# Substitutions in a minibinder against the growth inhibitor PemK

A tyrosine on a strand of the target, offering both an aromatic ring to lean on and hydrogen-bonding groups, was the landmark of this site. The target was the growth inhibitor PemK from Arcobacteraceae, possibly a single domain of it, and the binder was a 94-residue helical miniprotein.

Target sequence: MNILQYNIYTFNSENSEEMIYAVVLSPNEMNEVLKTVIVAPLCNQCDITPTTFLIDDITRVRLDQITTIEKINVDNYIAKINDSQIQKIKNTLDEMLIK

Starting binder: SSAKELLNLMINMFIKGIKDGISADEAIRRLESLLRQMEKMGLVDEDYRELQQILRELEEYAANNDPEDTESPELKAILAKAKAVLERVRARLQ

The structures were all computed, so read every effect on binding as a prediction, not a measurement. Each round's substitutions were made in the binder and judged against the best design so far.

## Round 1: p.Glu26Arg

Binder Glu26, in helix 2, lay against target Tyr77 and Lys80, hydrogen bonding to the tyrosine and to the lysine's backbone. Once p.Glu26Arg was made, the predicted interaction was severely undermined.

The variant could not be placed reliably on the target. Arginine probably could not replace the carboxylate as a hydrogen-bond acceptor, and it brought positive charge near that lysine.

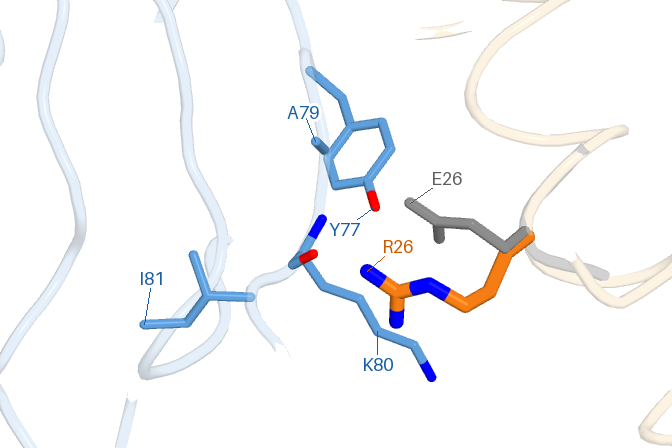
Binder p.Glu26Arg overlaid on the earlier pose, with the old side chain gray, the new one orange, and target residues including Tyr77 and Lys80 blue. The close-ups each come from a single predicted structure, whose polar contacts are dashed; a bond that most other predictions lack is treated as absent in the text.

## Round 2: p.Arg30Phe and p.Ser33Leu

Further along helix 2, binder Arg30 rested on target Ala79, while binder Ser33 hydrogen bonded to target Asn76 and the Tyr77 backbone. The computed verdict on this pair was a badly impaired binder.

Again no trustworthy pose emerged. Replacing a small hydroxyl with leucine could have broken the bonds to the strand, but the phenylalanine may have been just as responsible.

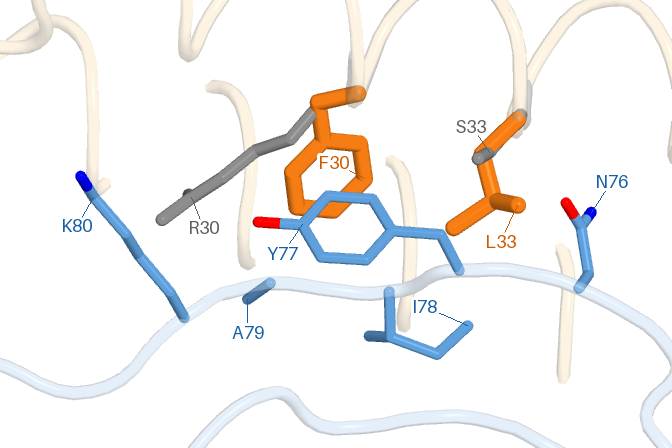
Binder p.Arg30Phe and p.Ser33Leu overlaid on the earlier pose, beside target Asn76, Tyr77 and Ala79.

## Round 3: p.Ser2Asn

Binder Ser2, in the loop before helix 1, had no lasting contact with the target. The p.Ser2Asn variant's modelled grip was much tighter than before, making it the best design so far.

Asn2 settled against target Glu18 and Met19 and hydrogen bonded to the Met19 backbone. Binder Met13 also picked up target Thr59. A slightly longer, still compact polar side chain seemed to suit this target loop.

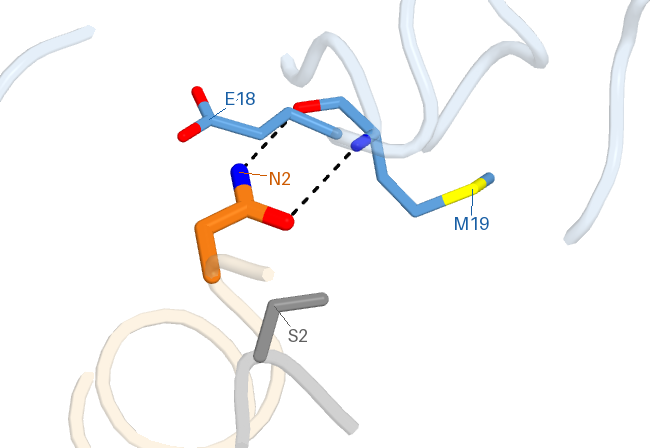
Binder p.Ser2Asn beside target Glu18 and Met19.

## Round 4: p.Glu5Gln, p.Lys16Arg and p.Lys40Glu

In helix 1, binder Glu5 grazed target Asn44 and binder Lys16 grazed target Asp56. In helix 2, binder Lys40 formed a salt bridge with target Asp75. With all three substitutions, predicted binding went down sharply.

Arg16 met target Asp56 and paired with Asp57, but Gln5 and Glu40 found no stable partners, and binder Asn2 lost its bond to the target backbone. Turning a salt bridge into two acids was a plausible cause, though it was not tested alone.

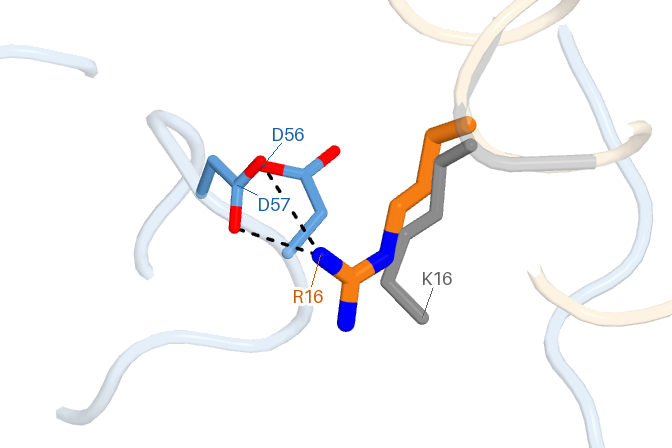
Binder p.Lys16Arg beside target Asp56 and Asp57.

## Round 5: p.Glu5Arg

Binder Glu5, with its faint touch on target Asn44, was now changed by itself. The modelled verdict for binding was a large impairment.

Arg5 made no persistent contact. Binder Asn2 lost its hydrogen bond, Leu9 left target Thr59, and Met13 left target Ile8. The longer, oppositely charged side chain may have unsettled helix 1, since the old contact seemed too slight to explain the loss.

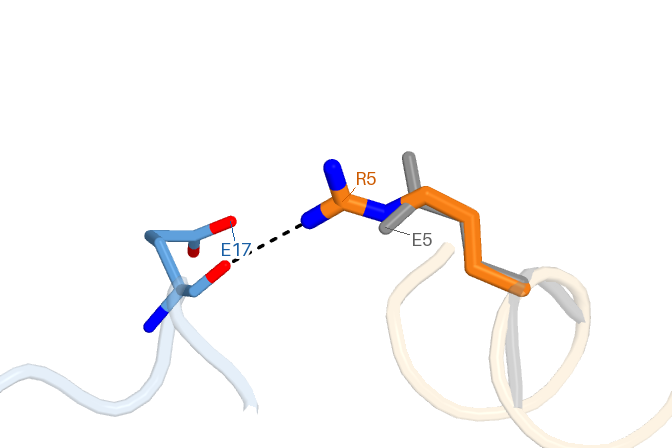
Binder p.Glu5Arg near target Glu17, with the old binder overlaid on the new pose.

## Round 6: p.Asn12Val, p.Lys16Arg and p.Arg36Ser

Binder Asn12 in helix 1 leaned on target Ile58, binder Lys16 brushed target Asp56, and binder Arg36 in helix 2 hydrogen bonded to target Asn76. If I had to sum up the prediction, it would be "much worse."

Val12 kept Ile58, but Arg16 only skimmed target Asn82 and Ser36 scarcely reached Asn76. Binder Glu5 gained contacts with target Tyr21 and Asn44. Shortening residue 36 may have cost a useful bond, but the three effects could not be separated.

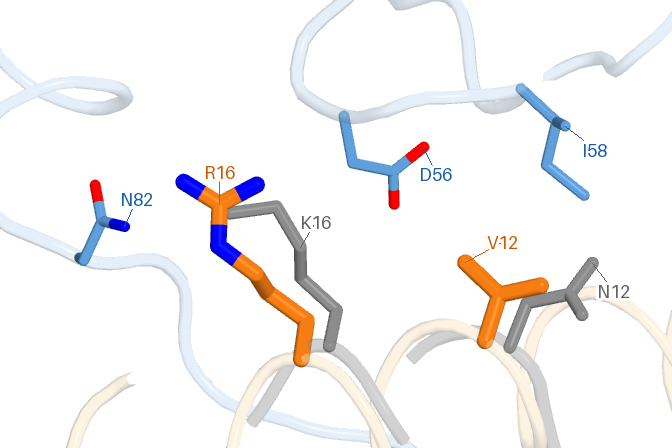
Binder p.Asn12Val and p.Lys16Arg near target Asp56, Ile58 and Asn82.

## Round 7: p.Lys16Arg

Binder Lys16, in marginal contact with target Asp56, was next replaced alone. Once p.Lys16Arg was made, the predicted interaction was essentially preserved, and the lysine stayed.

Arg16 formed a salt bridge with target Asp57, which perhaps added little because water competes for such pairs. This suggested that the losses in rounds 4 and 6 involved the accompanying substitutions.

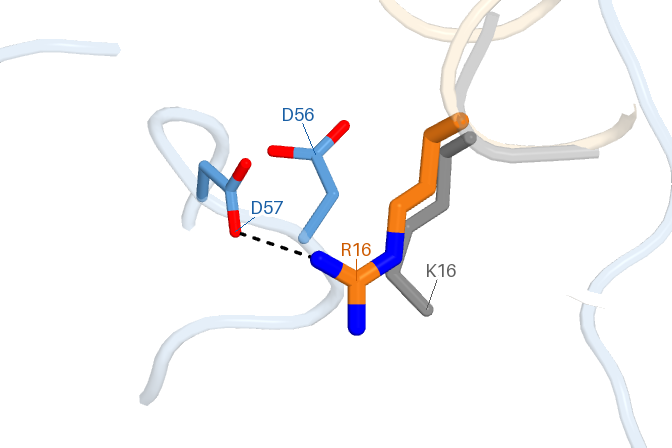
Binder p.Lys16Arg alongside target Asp56 and Asp57.

## Round 8: p.Glu5Leu, p.Met13Gln and p.Glu26Ile

Binder Glu5 brushed target Asn44, binder Met13 in helix 1 sat on target Ile8 and Thr59, and binder Glu26 held target Tyr77 and Lys80. The computed verdict on this variant was a heavily impaired binder.

No dependable pose was found. Two carboxylates had become hydrocarbons and a greasy side chain had become polar, and any of these could have spoiled the fit.

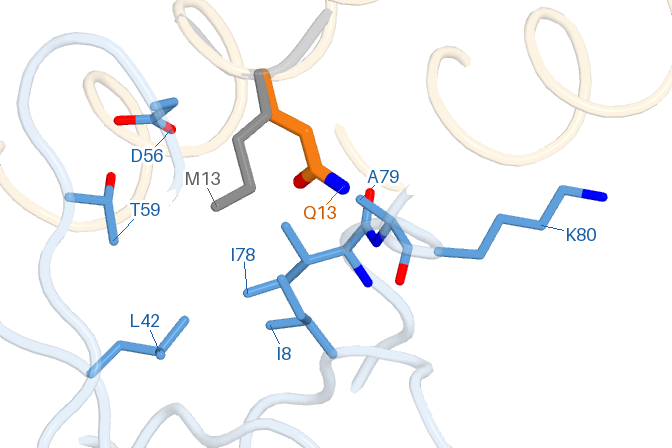
Binder p.Met13Gln overlaid on the earlier pose, among target residues including Ile8, Thr59 and Ala79.

## Round 9: p.Asn2His

Binder Asn2 lay against target Glu18 and Met19 and bonded to the Met19 backbone. The p.Asn2His variant's predicted grip was far looser than before.

His2 retained only Glu18, while binder Leu9 lost target Thr59 and binder Met13 lost both Ile8 and Thr59. The ring was probably too bulky or wrongly shaped here, with consequences further along helix 1.

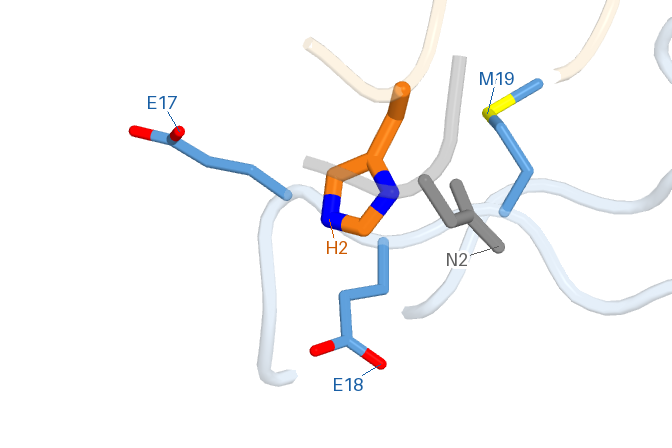
Binder p.Asn2His beside target Glu17, Glu18 and Met19.

## Round 10: p.Leu9Phe and p.Arg36Lys

Binder Leu9 in helix 1 touched target Tyr21 and Thr59, and binder Arg36 hydrogen bonded to target Asn76. With these substitutions, predicted binding went up, and both were carried forward.

Phe9 kept the old partners and also reached target Ile8, Leu42 and Ile78. Lys36 bonded to the target Asp75 backbone, and binder Met13 moved from target Ile8 and Thr59 to Ala79. Fuller coverage of a hydrophobic patch was an attractive explanation, although neither substitution was tested alone.

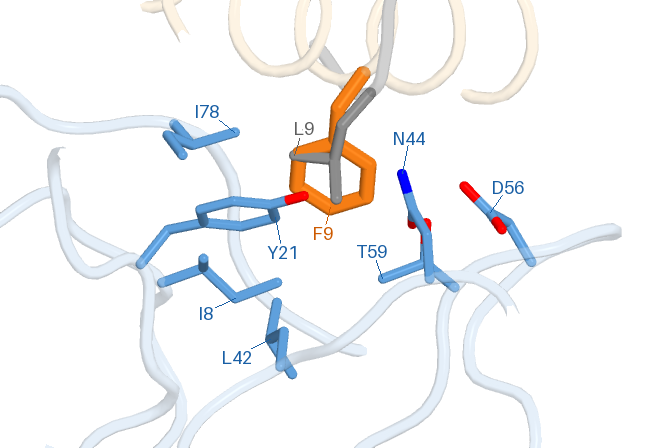
Binder p.Leu9Phe among target Ile8, Tyr21, Leu42, Thr59 and Ile78.

## Round 11: p.Asn12Arg

By now, binder Asn12 had no consistent partner on the target. When p.Asn12Arg was introduced, the modelled verdict was improvement, and this became the best design so far.

Arg12 formed a salt bridge with target Asp56, lay along Ile58 and hydrogen bonded to Thr59, while binder Glu5 lost a hydrogen bond to target Tyr21. Engaging that loop may have helped, but the contacts did not establish that the charge was responsible.

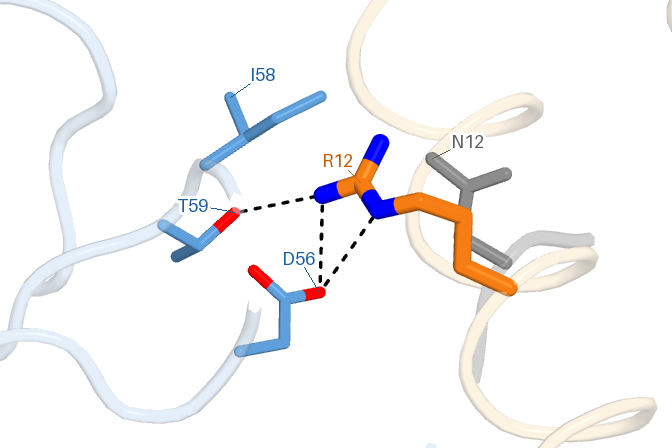
Binder p.Asn12Arg beside target Asp56, Ile58 and Thr59.

## Round 12: p.Arg29Tyr

Binder Arg29 in helix 2 rested against target Tyr77. In a word, the prediction for p.Arg29Tyr was "neutral," and the arginine was kept.

Tyr29 leaned on the same target residue, as now did binder Arg30. An aromatic ring and an arginine apparently offered comparable surfaces to it.

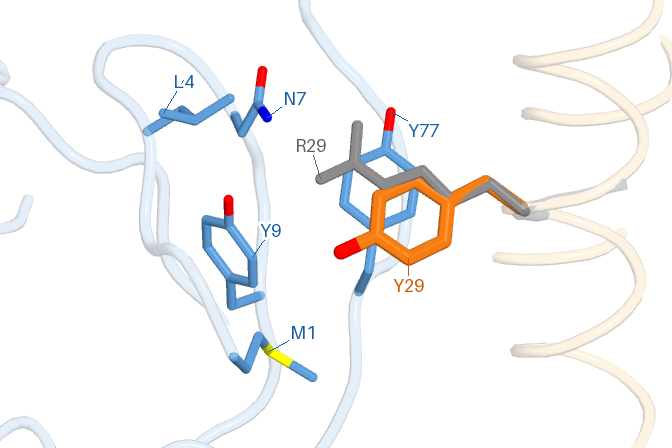
Binder p.Arg29Tyr near target Asn7, Tyr9 and Tyr77.

## Round 13: p.Asn2Asp and p.Glu5Ser

Binder Asn2 contacted target Glu18 and the Met19 backbone, while binder Glu5 lightly touched target Tyr21 and Asn44. Once both substitutions were made, the computed interaction was greatly weakened.

Asp2 sat close to the like-charged Glu18, and Ser5 only grazed Tyr21. Binder Leu6 lost target Met19 and binder Phe9 lost target Ile8, despite some gains at binder Lys16 and Arg29. The pair left open which substitution was responsible.

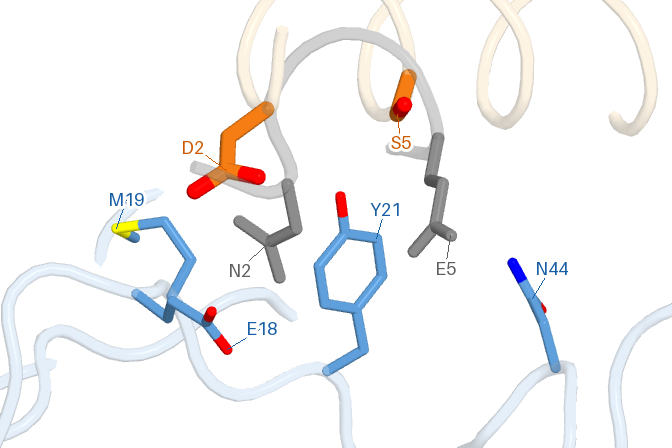
Binder p.Asn2Asp and p.Glu5Ser near target Glu18, Met19, Tyr21 and Asn44.

## Round 14: p.Asn2Asp

Binder Asn2, still engaging target Glu18 and the Met19 backbone, was changed while Glu5 was left in place. The predicted verdict was a roughly equivalent binder, so Asn2 remained.

Asp2 merely skimmed target Glu17, Glu18, Met19 and Tyr21, and other contacts shuffled along both helices. The bond to Met19 thus looked dispensable, and an asparagine-like shape may have mattered more. Round 13's loss now pointed to p.Glu5Ser or to the combination.

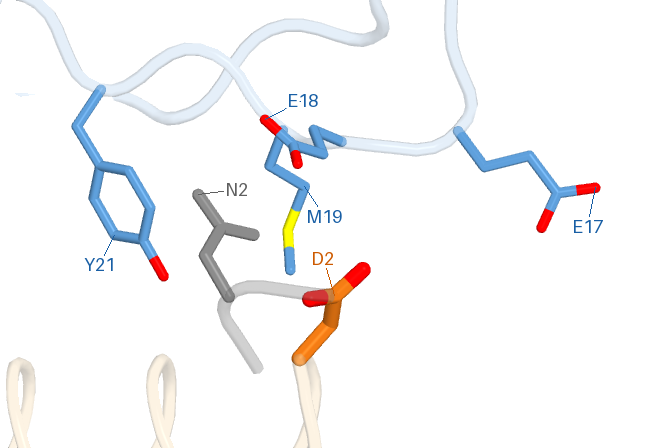
Binder p.Asn2Asp near target Glu17, Glu18, Met19 and Tyr21.

## Round 15: p.Leu6Val, p.Asp20Glu and p.Lys40Arg

In helix 1, binder Leu6 covered target Thr10, Met19 and Tyr21, and binder Asp20 had no regular partner. Binder Lys40 paired with target Asp75. This variant's modelled grip was tighter than before, and all three substitutions were kept.

Val6 touched only Tyr21, Glu20 hydrogen bonded to target Asn82, and Arg40 preserved the salt bridge. Binder Glu5 now packed against and hydrogen bonded to Tyr21. The smaller valine may have made room while the longer glutamate added reach, but no single substitution could be credited.

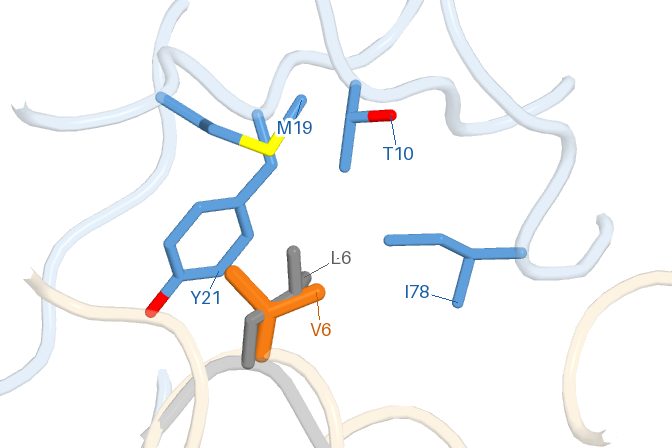
Binder p.Leu6Val beside target Thr10, Met19 and Tyr21.

## Round 16: p.Asn2Pro

Binder Asn2 continued to meet target Glu18 and the Met19 backbone. With p.Asn2Pro, predicted binding went down.

Pro2 had no stable contact, and binder Glu5 slipped off target Asn44, although binder Val6 gained target Thr10. A rigid residue without a polar side chain presumably suited this loop less well.

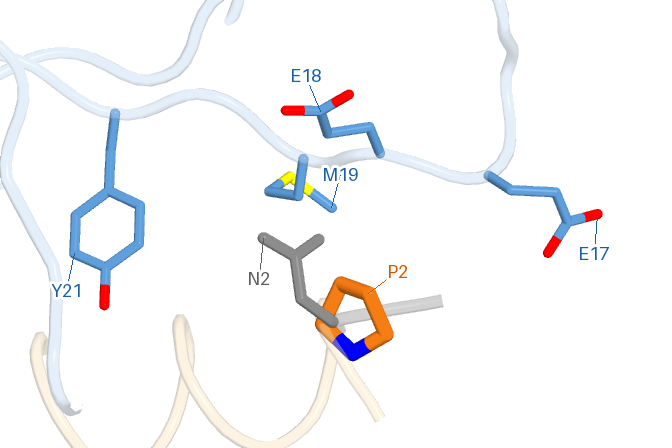
Binder p.Asn2Pro near target Glu17, Glu18, Met19 and Tyr21.

## Round 17: p.Asn2Lys, p.Lys16His and p.Arg29Val

Binder Asn2 held target Glu18 and Met19, and binder Lys16 brushed target Ile55, Asn82 and Gln85. Binder Arg29 lay on target Tyr77 and hydrogen bonded to Asn7. With these three introduced, the computed verdict was a major impairment.

Lys2 touched Met19 and bonded to the target Glu17 backbone, His16 met target Asp56, and Val29 kept only Tyr77. Binder Glu5 lost target Tyr21 and Asn44, though other helix 1 residues gained contacts. A long residue 2 may have displaced the helix, but the other substitutions could have contributed.

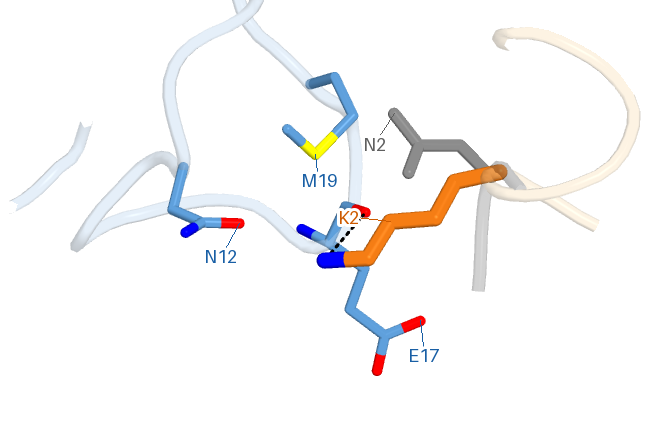
Binder p.Asn2Lys near target Asn12, Glu17 and Met19, with the old binder overlaid on the new pose.

## Round 18: p.Arg12Asp

Binder Arg12 paired with target Asp56, lay on Ile58 and bonded to Thr59. My one-word summary of the prediction for p.Arg12Asp would be "neutral," and Arg12 was retained.

Asp12 hardly reached Ile58, and binder Phe9, Glu20 and Arg29 each lost a partner. Meanwhile binder Met13 gained target Ile58 and Ile78, and binder Lys16 gained Asp56. These neighbours may have compensated, but the contacts did not really explain why opposite charges did equally well. The salt bridge was evidently optional in the model.

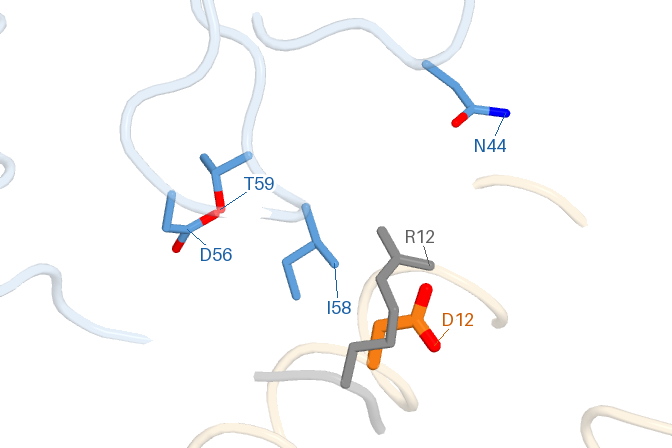
Binder p.Arg12Asp near target Asp56, Ile58 and Thr59.

## What PemK wanted from a binder

The best design overall came from round 15, with a confidently modelled interface and far better predicted binding than the start. It carried p.Ser2Asn, p.Leu6Val, p.Leu9Phe, p.Asn12Arg, p.Asp20Glu, p.Arg36Lys and p.Lys40Arg.

Final binder: SNAKEVLNFMIRMFIKGIKEGISADEAIRRLESLLKQMERMGLVDEDYRELQQILRELEEYAANNDPEDTESPELKAILAKAKAVLERVRARLQ

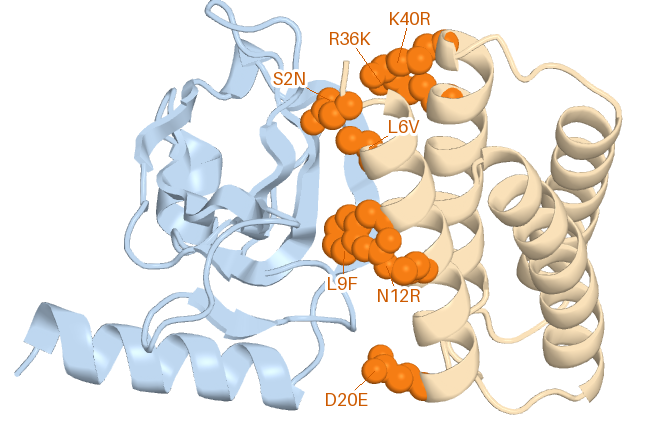
The final complex, with the target pale blue, the binder pale orange and the side chains that differ from the start as orange spheres.

On helix 1, the predictions favored a hydrophobic face, with binder Phe9 among target Ile8, Tyr21, Leu42, Ile55, Thr59 and Ile78, supported by binder Val6, Met10 and Met13. They also favored a compact polar residue at binder position 2, asparagine or aspartate, and glutamate at position 5 beside target Tyr21 and Asn44. Binder Glu20 reached target Asn82, though its individual value was untested.

On helix 2, the favored designs followed the target strand with polar side chains: binder Glu26 bonding to Tyr77, small Ser33 bonding to Asn76 and the Tyr77 backbone, and basic residues at 36 and 40 facing Asp75. The evidence for positions 33, 36 and 40 came only from combined substitutions.

The predictions left some freedom, accepting arginine or aspartate at binder position 12, lysine or arginine at 16, and arginine or tyrosine at 29. They argued most clearly against reversing the charge of binder Glu5 or Glu26, and against histidine or proline at position 2.